A protein surface rich in glutamate poses a chemical problem: its carboxylates are well hydrated, and a binder that covers them must replace that water with hydrogen bonds or opposite charges. The site considered here, on the septum formation inhibitor of Enterobacteriaceae, complicates matters by placing acidic loops beside helices that also carry arginines.

Target sequence: MSNTPIELKGSSFTLSVVHLHDANPEVIRQALEDKIAQAPAFLRHAPVVVNIASIEEEVEWRAINEAIAATGLRIMGVSGCKIPRLKTEIDRAGIPLLTEGKEKASRPAPSEPTRRRQLLVRSQKRV

Starting nanobody: QVQLVETGGGLVQPGGSLRLSCTASGFTFSWYSMNWVRQAPGKGLEWLSLISSSGDYTSYADSVKGRFTISRDNAKNTLYLQMNSLQPDDTAVYFCARSKPGLIRRSPSGVEHWGQGTQVTVSS

Structure prediction before any mutation:
Amino acid sequence: MSNTPIELKGSSFTLSVVHLHDANPEVIRQALEDKIAQAPAFLRHAPVVVNIASIEEEVEWRAINEAIAATGLRIMGVSGCKIPRLKTEIDRAGIPLLTEGKEKASRPAPSEPTRRRQLLVRSQKRV
Amino acid sequence: QVQLVETGGGLVQPGGSLRLSCTASGFTFSWYSMNWVRQAPGKGLEWLSLISSSGDYTSYADSVKGRFTISRDNAKNTLYLQMNSLQPDDTAVYFCARSKPGLIRRSPSGVEHWGQGTQVTVSS
Repeated sequence: MSNTPIELKGSSFTLSVVHLHDANPEVIRQALEDKIAQAPAFLRHAPVVVNIASIEEEVEWRAINEAIAATGLRIMGVSGCKIPRLKTEIDRAGIPLLTEGKEKASRPAPSEPTRRRQLLVRSQKRV
Repeated sequence: QVQLVETGGGLVQPGGSLRLSCTASGFTFSWYSMNWVRQAPGKGLEWLSLISSSGDYTSYADSVKGRFTISRDNAKNTLYLQMNSLQPDDTAVYFCARSKPGLIRRSPSGVEHWGQGTQVTVSS
């Protein structure tokens, strides 16, 4: 009776968040390469969330996505998107759109009795 | 470095058609939105059309919508503008222009590299 092939549980993970302040794919790629070189054990092939709250106009998401992927980082989701056509493009790329609760404890599912850890990681440099 | 070379301009009668081409080099063409912009005698720049890097999104100024068609061939690093039903008010220098990296903006302020332009003259 209780032999189930899966269990659905809520849990919390700490991920790096890449905050984009520039839409230029080459600038993004180079900046990420520089960050990865500073902490390769932590950042090489790391899963990340990309926050685009600072992006206030239409951008080439496909080109940005490819630039980030070229660094080896794995995009787990995008947060902070304000632009409807951009949301559609990101969704078509198969990338989850995350809620805008970046300052809050955003827990997608009820957690087991584990420590709650808010995911509050930003890039090393901000402009 | 970045080079954009427009061809296909010329003299045409009202109601006629022209096809402009723009050959790109010195950058990864498939990463950029591309634009056509024109400048009529004694006037400022007028943004006409944009095509996204993959070609799946196009946009047109109201003044040319339905008459002009933007397209691109990323394998040939070439941008096109098919211009139909040309009228004297279409007389201008036509520029191929690359959008600022990563940007999709329907305005001359959204571009950063320009070709030398090709003259289109519509006259009887």

Every structure and outcome below is a computed prediction, and none has been measured experimentally. Residues are numbered sequentially along each chain, not by an antibody scheme. Each step mutates the parent, the best nanobody so far.

What does p.Ser52Thr do in CDR2? The ranking is essentially unchanged, and the parent stays. Serine and threonine both only graze target Glu60, so the added methyl group seems to be tolerated without contributing anything.

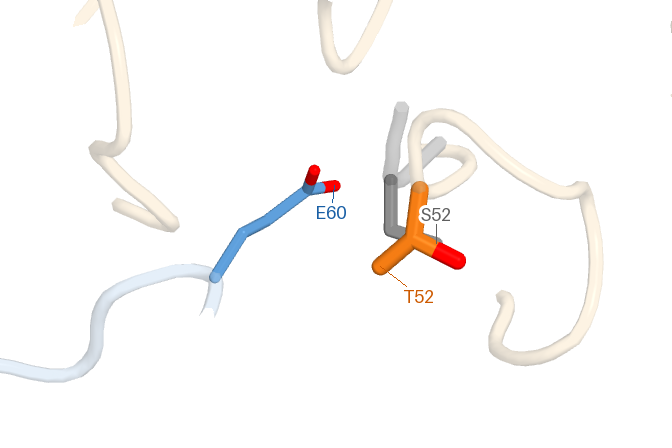
The mutation p.Ser52Thr beside target Glu60, with the old side chain gray, the new one orange and the target blue. Throughout, dashed lines are the polar contacts of just the one model drawn; the text counts only contacts that most of the models share.

How does p.Ser33Gly in CDR1 fare with p.Arg105Leu in CDR3? The pair ranks far worse and is dropped. In the parent, binder Ser33 hydrogen-bonds to target Glu60 through both backbone and side chain, while binder Arg105 forms a salt bridge with target Glu57. The variant cannot be placed reliably on the target. Losing the hydroxyl, the charge or both could be responsible.

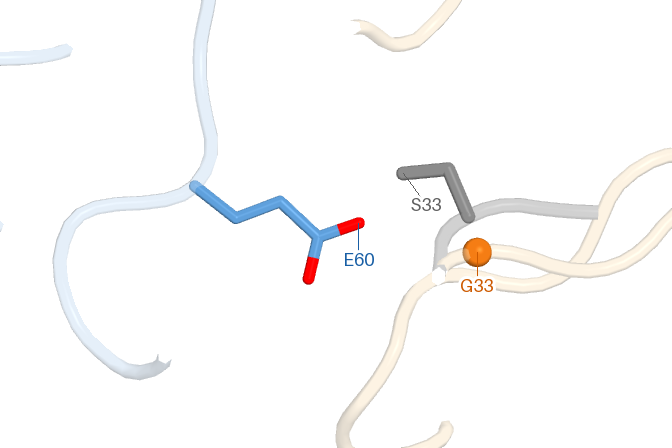
The mutation p.Ser33Gly next to target Glu60.

What about p.Ser33Asn together with p.Pro101Ala in CDR3? The predicted effect is strongly negative, so neither is kept. Asparagine can donate hydrogen bonds, but may be too long to meet target Glu60 as serine does. Alanine removes the proline ring that rests against target Asn24. With no trustworthy pose, both explanations remain tentative.

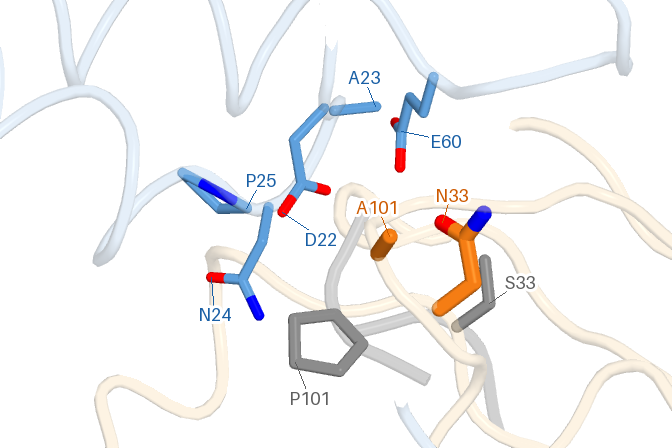
The mutations p.Ser33Asn and p.Pro101Ala with target Asp22 to Pro25 and Glu60.

How does the design respond to p.Ser52Ala and p.Leu103Pro? It is far inferior by the score, and the parent stands. Binder Ser52 hardly meets the target, whereas Leu103 in CDR3 lies against target Glu57. Proline might distort the backbone between binder Gly102 and Ile104, which hydrogen-bond to the main chain of target Glu60 and Glu58, respectively. However, the variant's placement is uncertain, and the alanine may share the blame.

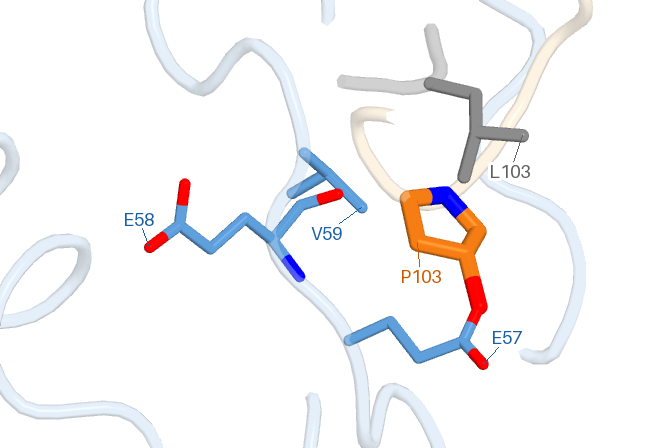
The mutation p.Leu103Pro alongside target Glu57, Glu58 and Val59.

What follows from p.Tyr32Arg in CDR1 and p.Ser54Gln in CDR2? This step ranks worse and is set aside. In the parent, Tyr32 brushes target Glu60 and Ser54 sits against target Arg62. An arginine might seem suited to an acidic site, but no dependable complex emerges, so the contacts cannot say which mutation hurts.

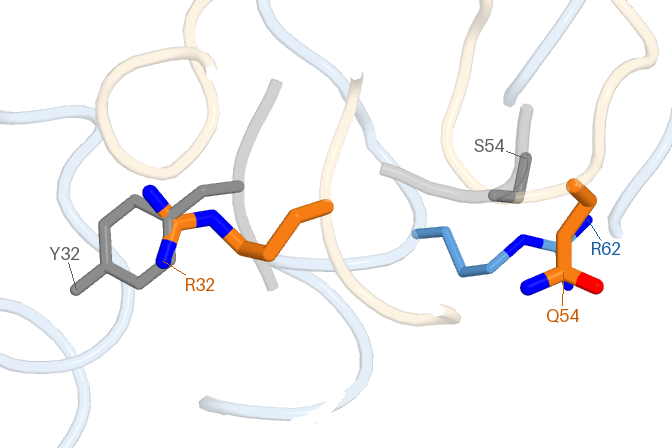
The mutations p.Tyr32Arg and p.Ser54Gln, with target Arg62.

Where do p.Ser33Pro and p.Asp56Leu leave the design? It ranks far worse, and both are discarded. Proline has neither a hydroxyl nor a backbone NH to offer target Glu60. Leucine cannot reproduce the salt bridge from Asp56 in CDR2 to target Arg62. Either loss could explain why the prediction settles on no clear arrangement.

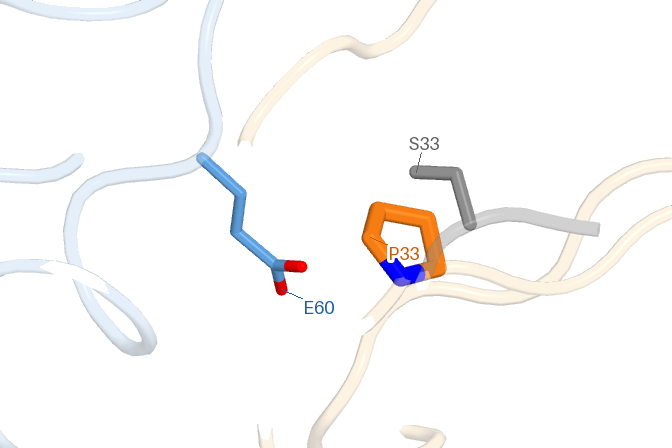
The mutation p.Ser33Pro near target Glu60.

What happens with p.Pro101His alone? The predicted effect is positive, and this variant becomes the parent. Where proline presses on target Asn24, histidine only skims target Asp22, Ala23 and Asn24. The gains appear elsewhere: binder Tyr32 now hydrogen-bonds to target Asn24 and rests on target Pro25, and binder Ser53 gains a backbone hydrogen bond to target Arg62. Removing the rigid proline plausibly lets the neighboring loops settle.

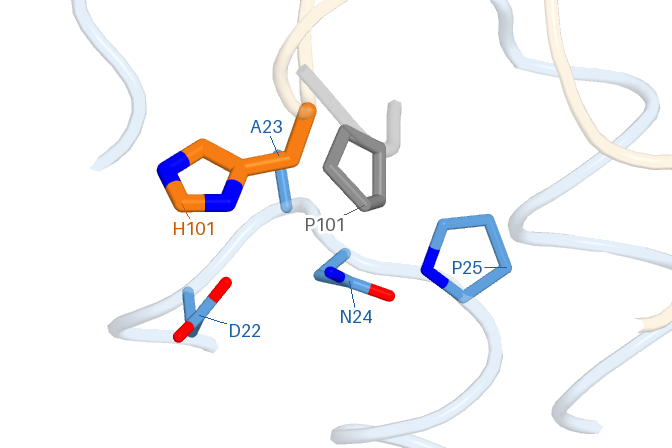
The mutation p.Pro101His beside target Asp22, Ala23, Asn24 and Pro25.

How do p.Trp31Ile and p.Tyr32Gln in CDR1 affect the ranking? The variant is far inferior by the score and goes no further. The parent's Trp31 spreads across target helix residues Pro25, Glu26, Arg29, Ala63, Glu66 and Ala67, and hydrogen-bonds to Glu66. Its Tyr32 engages target Asn24, Pro25 and Glu26. The variant lacks a credible pose, probably because smaller side chains cannot replace rings that combine broad surfaces with hydrogen bonding, although their separate contributions are unknown.

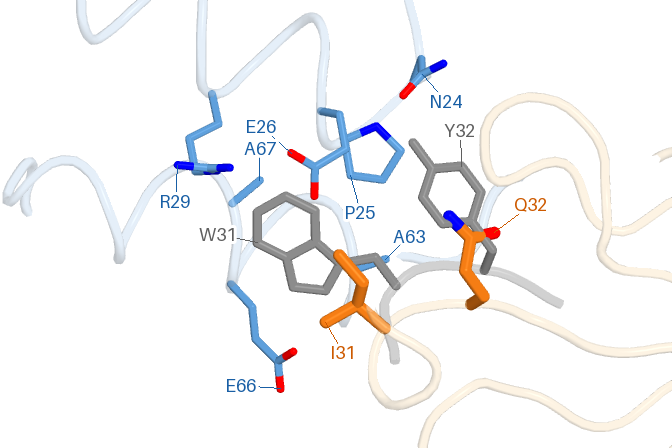
The mutations p.Trp31Ile and p.Tyr32Gln among target residues including Asn24, Pro25, Glu26 and Glu66.

What is the effect of p.His101Gly with p.Val111Leu, both in CDR3? The design ranks better, and both are carried forward. Histidine's glancing contacts give way to a main-chain hydrogen bond between binder Gly101 and target Asn24. Binder Ser53 loses its backbone bond to target Arg62 but gains packing against target Glu60. Binder residue 111 has no lasting target contact in either form. Glycine's flexibility is an appealing explanation, but an indirect contribution from leucine cannot be excluded.

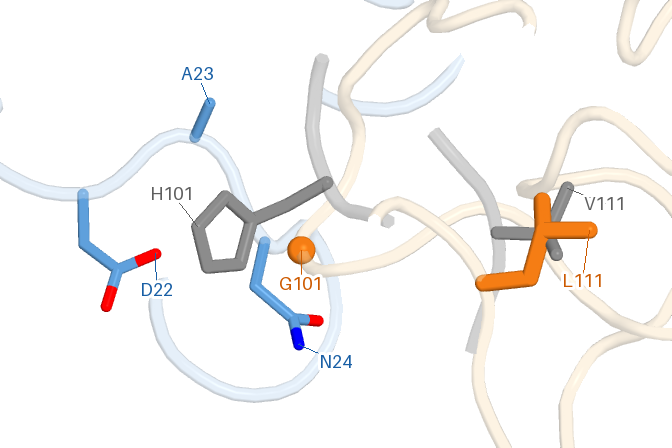
The mutations p.His101Gly and p.Val111Leu, with target Asp22, Ala23 and Asn24.

What comes of pairing p.Ser54Met with p.Arg106Pro in CDR3? The result is superior by the score and becomes the parent. Binder Ser54 by now only grazes target Arg62, whereas methionine lies against it, as suits a flexible nonpolar chain beside arginine's long stem. Proline gives up binder Arg106's faint contact with target Glu58. This step alone cannot divide the credit.

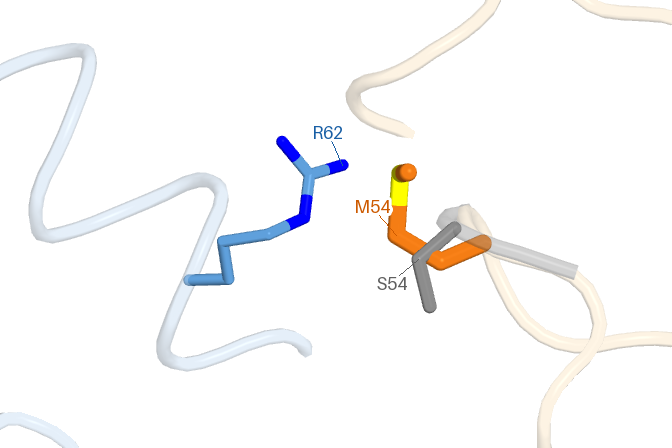
The mutation p.Ser54Met next to target Arg62.

How does p.Ser33His fare by itself? It ranks far worse, so serine stays. The parent's Ser33 holds target Glu60 through backbone and hydroxyl, and the variant has no convincing pose. Here the loss belongs to position 33 alone, suggesting that a bulky ring cannot match a short hydroxyl's fit to this carboxylate.

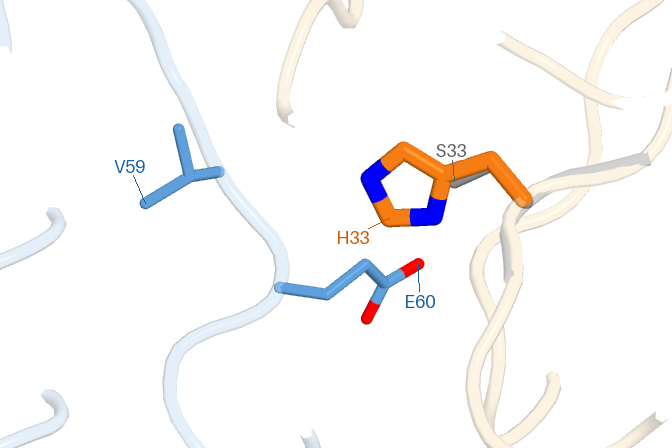
The p.Ser33His variant laid onto the parent's pose, with target Val59 and Glu60.

What does the reversion p.Met54Ser do? Its predicted effect is strongly negative, and methionine is retained. Serine still contacts target Arg62, but binder Ser33 loses its backbone bond to target Glu60, binder Ser53 its packing there, and binder Gly101 its bond to target Asn24. Since binder Pro106 remains, methionine itself matters in this background, perhaps by steadying the whole interface.

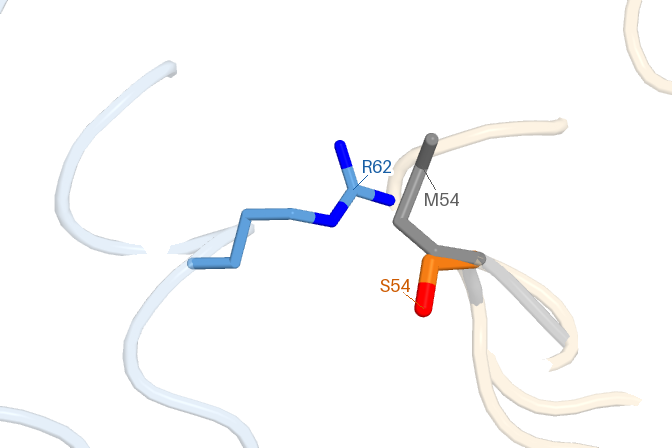
The mutation p.Met54Ser near target Arg62, with the parent laid onto the new pose.

How do p.Tyr32Ala and p.Gly101Asn compare with the parent? Together they are far inferior by the score, and neither is adopted. Alanine forfeits tyrosine's packing and its hydrogen bonds to target Asn24 and the Glu26 backbone, merely brushing target Glu60. Asparagine trades glycine's bond to target Asn24 for light touches nearby. Binder Trp31 exchanges target Ala63 for Arg29, and contacts to target Glu60 thin out, suggesting that the nanobody shifts.

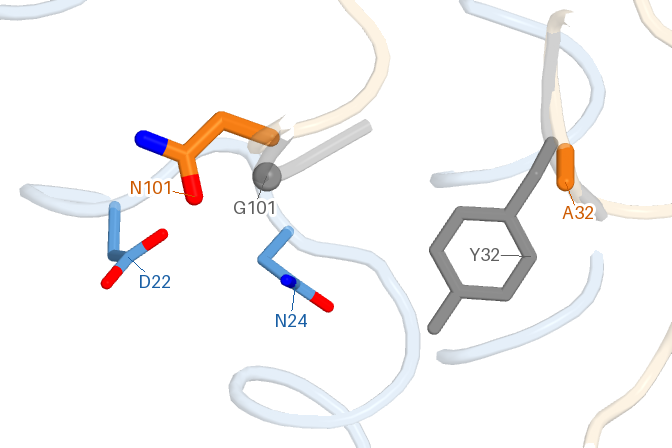
The mutations p.Tyr32Ala and p.Gly101Asn near target Asp22 and Asn24, with the parent laid onto the new pose.

What results from p.Gly101Val with p.Arg105Asn? The variant ranks far worse, leaving the parent in place. Valine leans on target Ala23 and Glu57 instead of bonding to Asn24, and asparagine loses the salt bridge to target Glu57. Binder Lys100 picks up a backbone bond to target Asn24, but target Glu60 loses its bonds to binder Ser33 and lies near the like charge of binder Asp56. The new packing apparently cannot offset these costs.

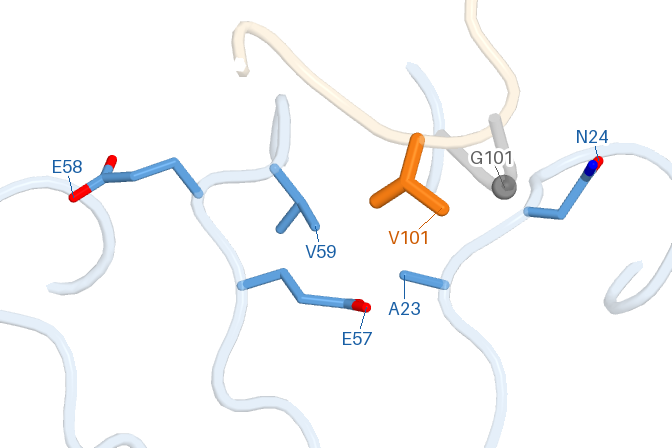
The mutation p.Gly101Val with target Ala23, Asn24 and Glu57 to Val59.

What do p.Gly101Phe and p.Leu103Arg do together? The predicted effect is strongly negative, and the parent is kept. Phenylalanine, like valine, swaps the bond to target Asn24 for contact with target Ala23 and Glu57. Arginine leaves leucine's place against target Glu57 and pairs with target Glu89, but also approaches positively charged target Arg85. Binder Ser33 and Gly102 lose their backbone bonds to target Glu60, which probably outweighs the new salt bridge and a new bond from binder Glu112 to target Asn24.

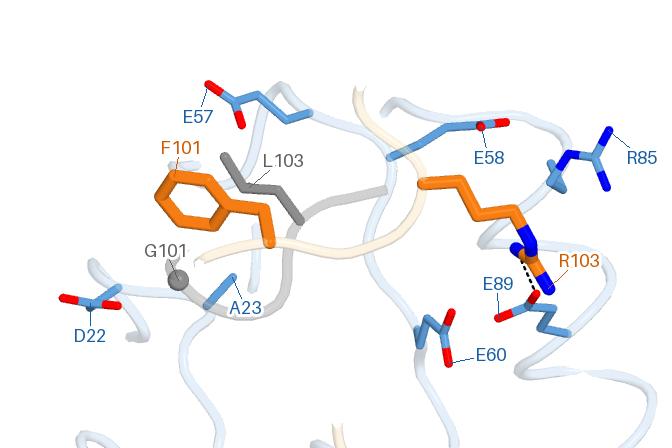
The mutations p.Gly101Phe and p.Leu103Arg among target residues including Ala23, Glu57, Glu60, Arg85 and Glu89.

The best design overall carries p.Ser54Met, p.Pro101Gly, p.Arg106Pro and p.Val111Leu. It ranks far better than the start, and its interface is predicted with confidence.

Final nanobody: QVQLVETGGGLVQPGGSLRLSCTASGFTFSWYSMNWVRQAPGKGLEWLSLISSMGDYTSYADSVKGRFTISRDNAKNTLYLQMNSLQPDDTAVYFCARSKGGLIRPSPSGLEHWGQGTQVTVSS

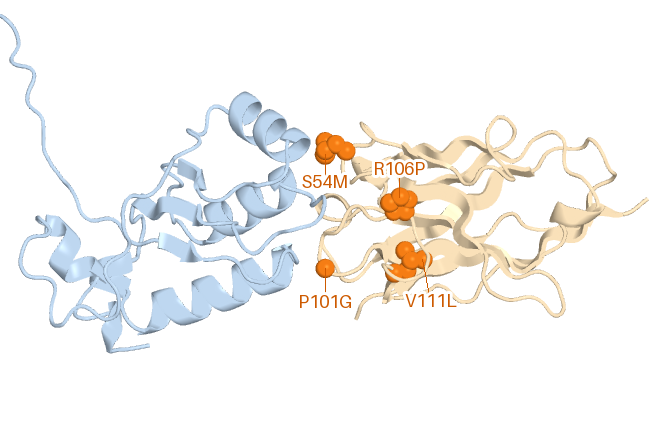
The whole final complex, with the target pale blue, the binder pale orange and side chains that differ from the start as orange spheres.

The predictions favor a binder that surrounds target Glu60 with hydrogen bonds from small residues, namely binder Ser33 and Ser53, while binder Gly102 and Ile104 pair with that loop's backbone. They favor aromatic rings at binder positions 31 and 32, against the target helices and Asn24, and methionine at 54 against target Arg62. The best design also has glycine at 101, bonding to the backbone of target Asn24, and keeps Leu103 and Arg105 at target Glu57.

Single mutations give the clearest support for keeping binder Ser33 and Met54 and for replacing binder Pro101. The other preferences rest on paired mutations or on contacts alone. The predictions disfavor removing the hydroxyl at 33, shrinking the CDR1 aromatics, placing like charges together, and adding packing or salt bridges at the expense of the hydrogen bonds around target Glu60.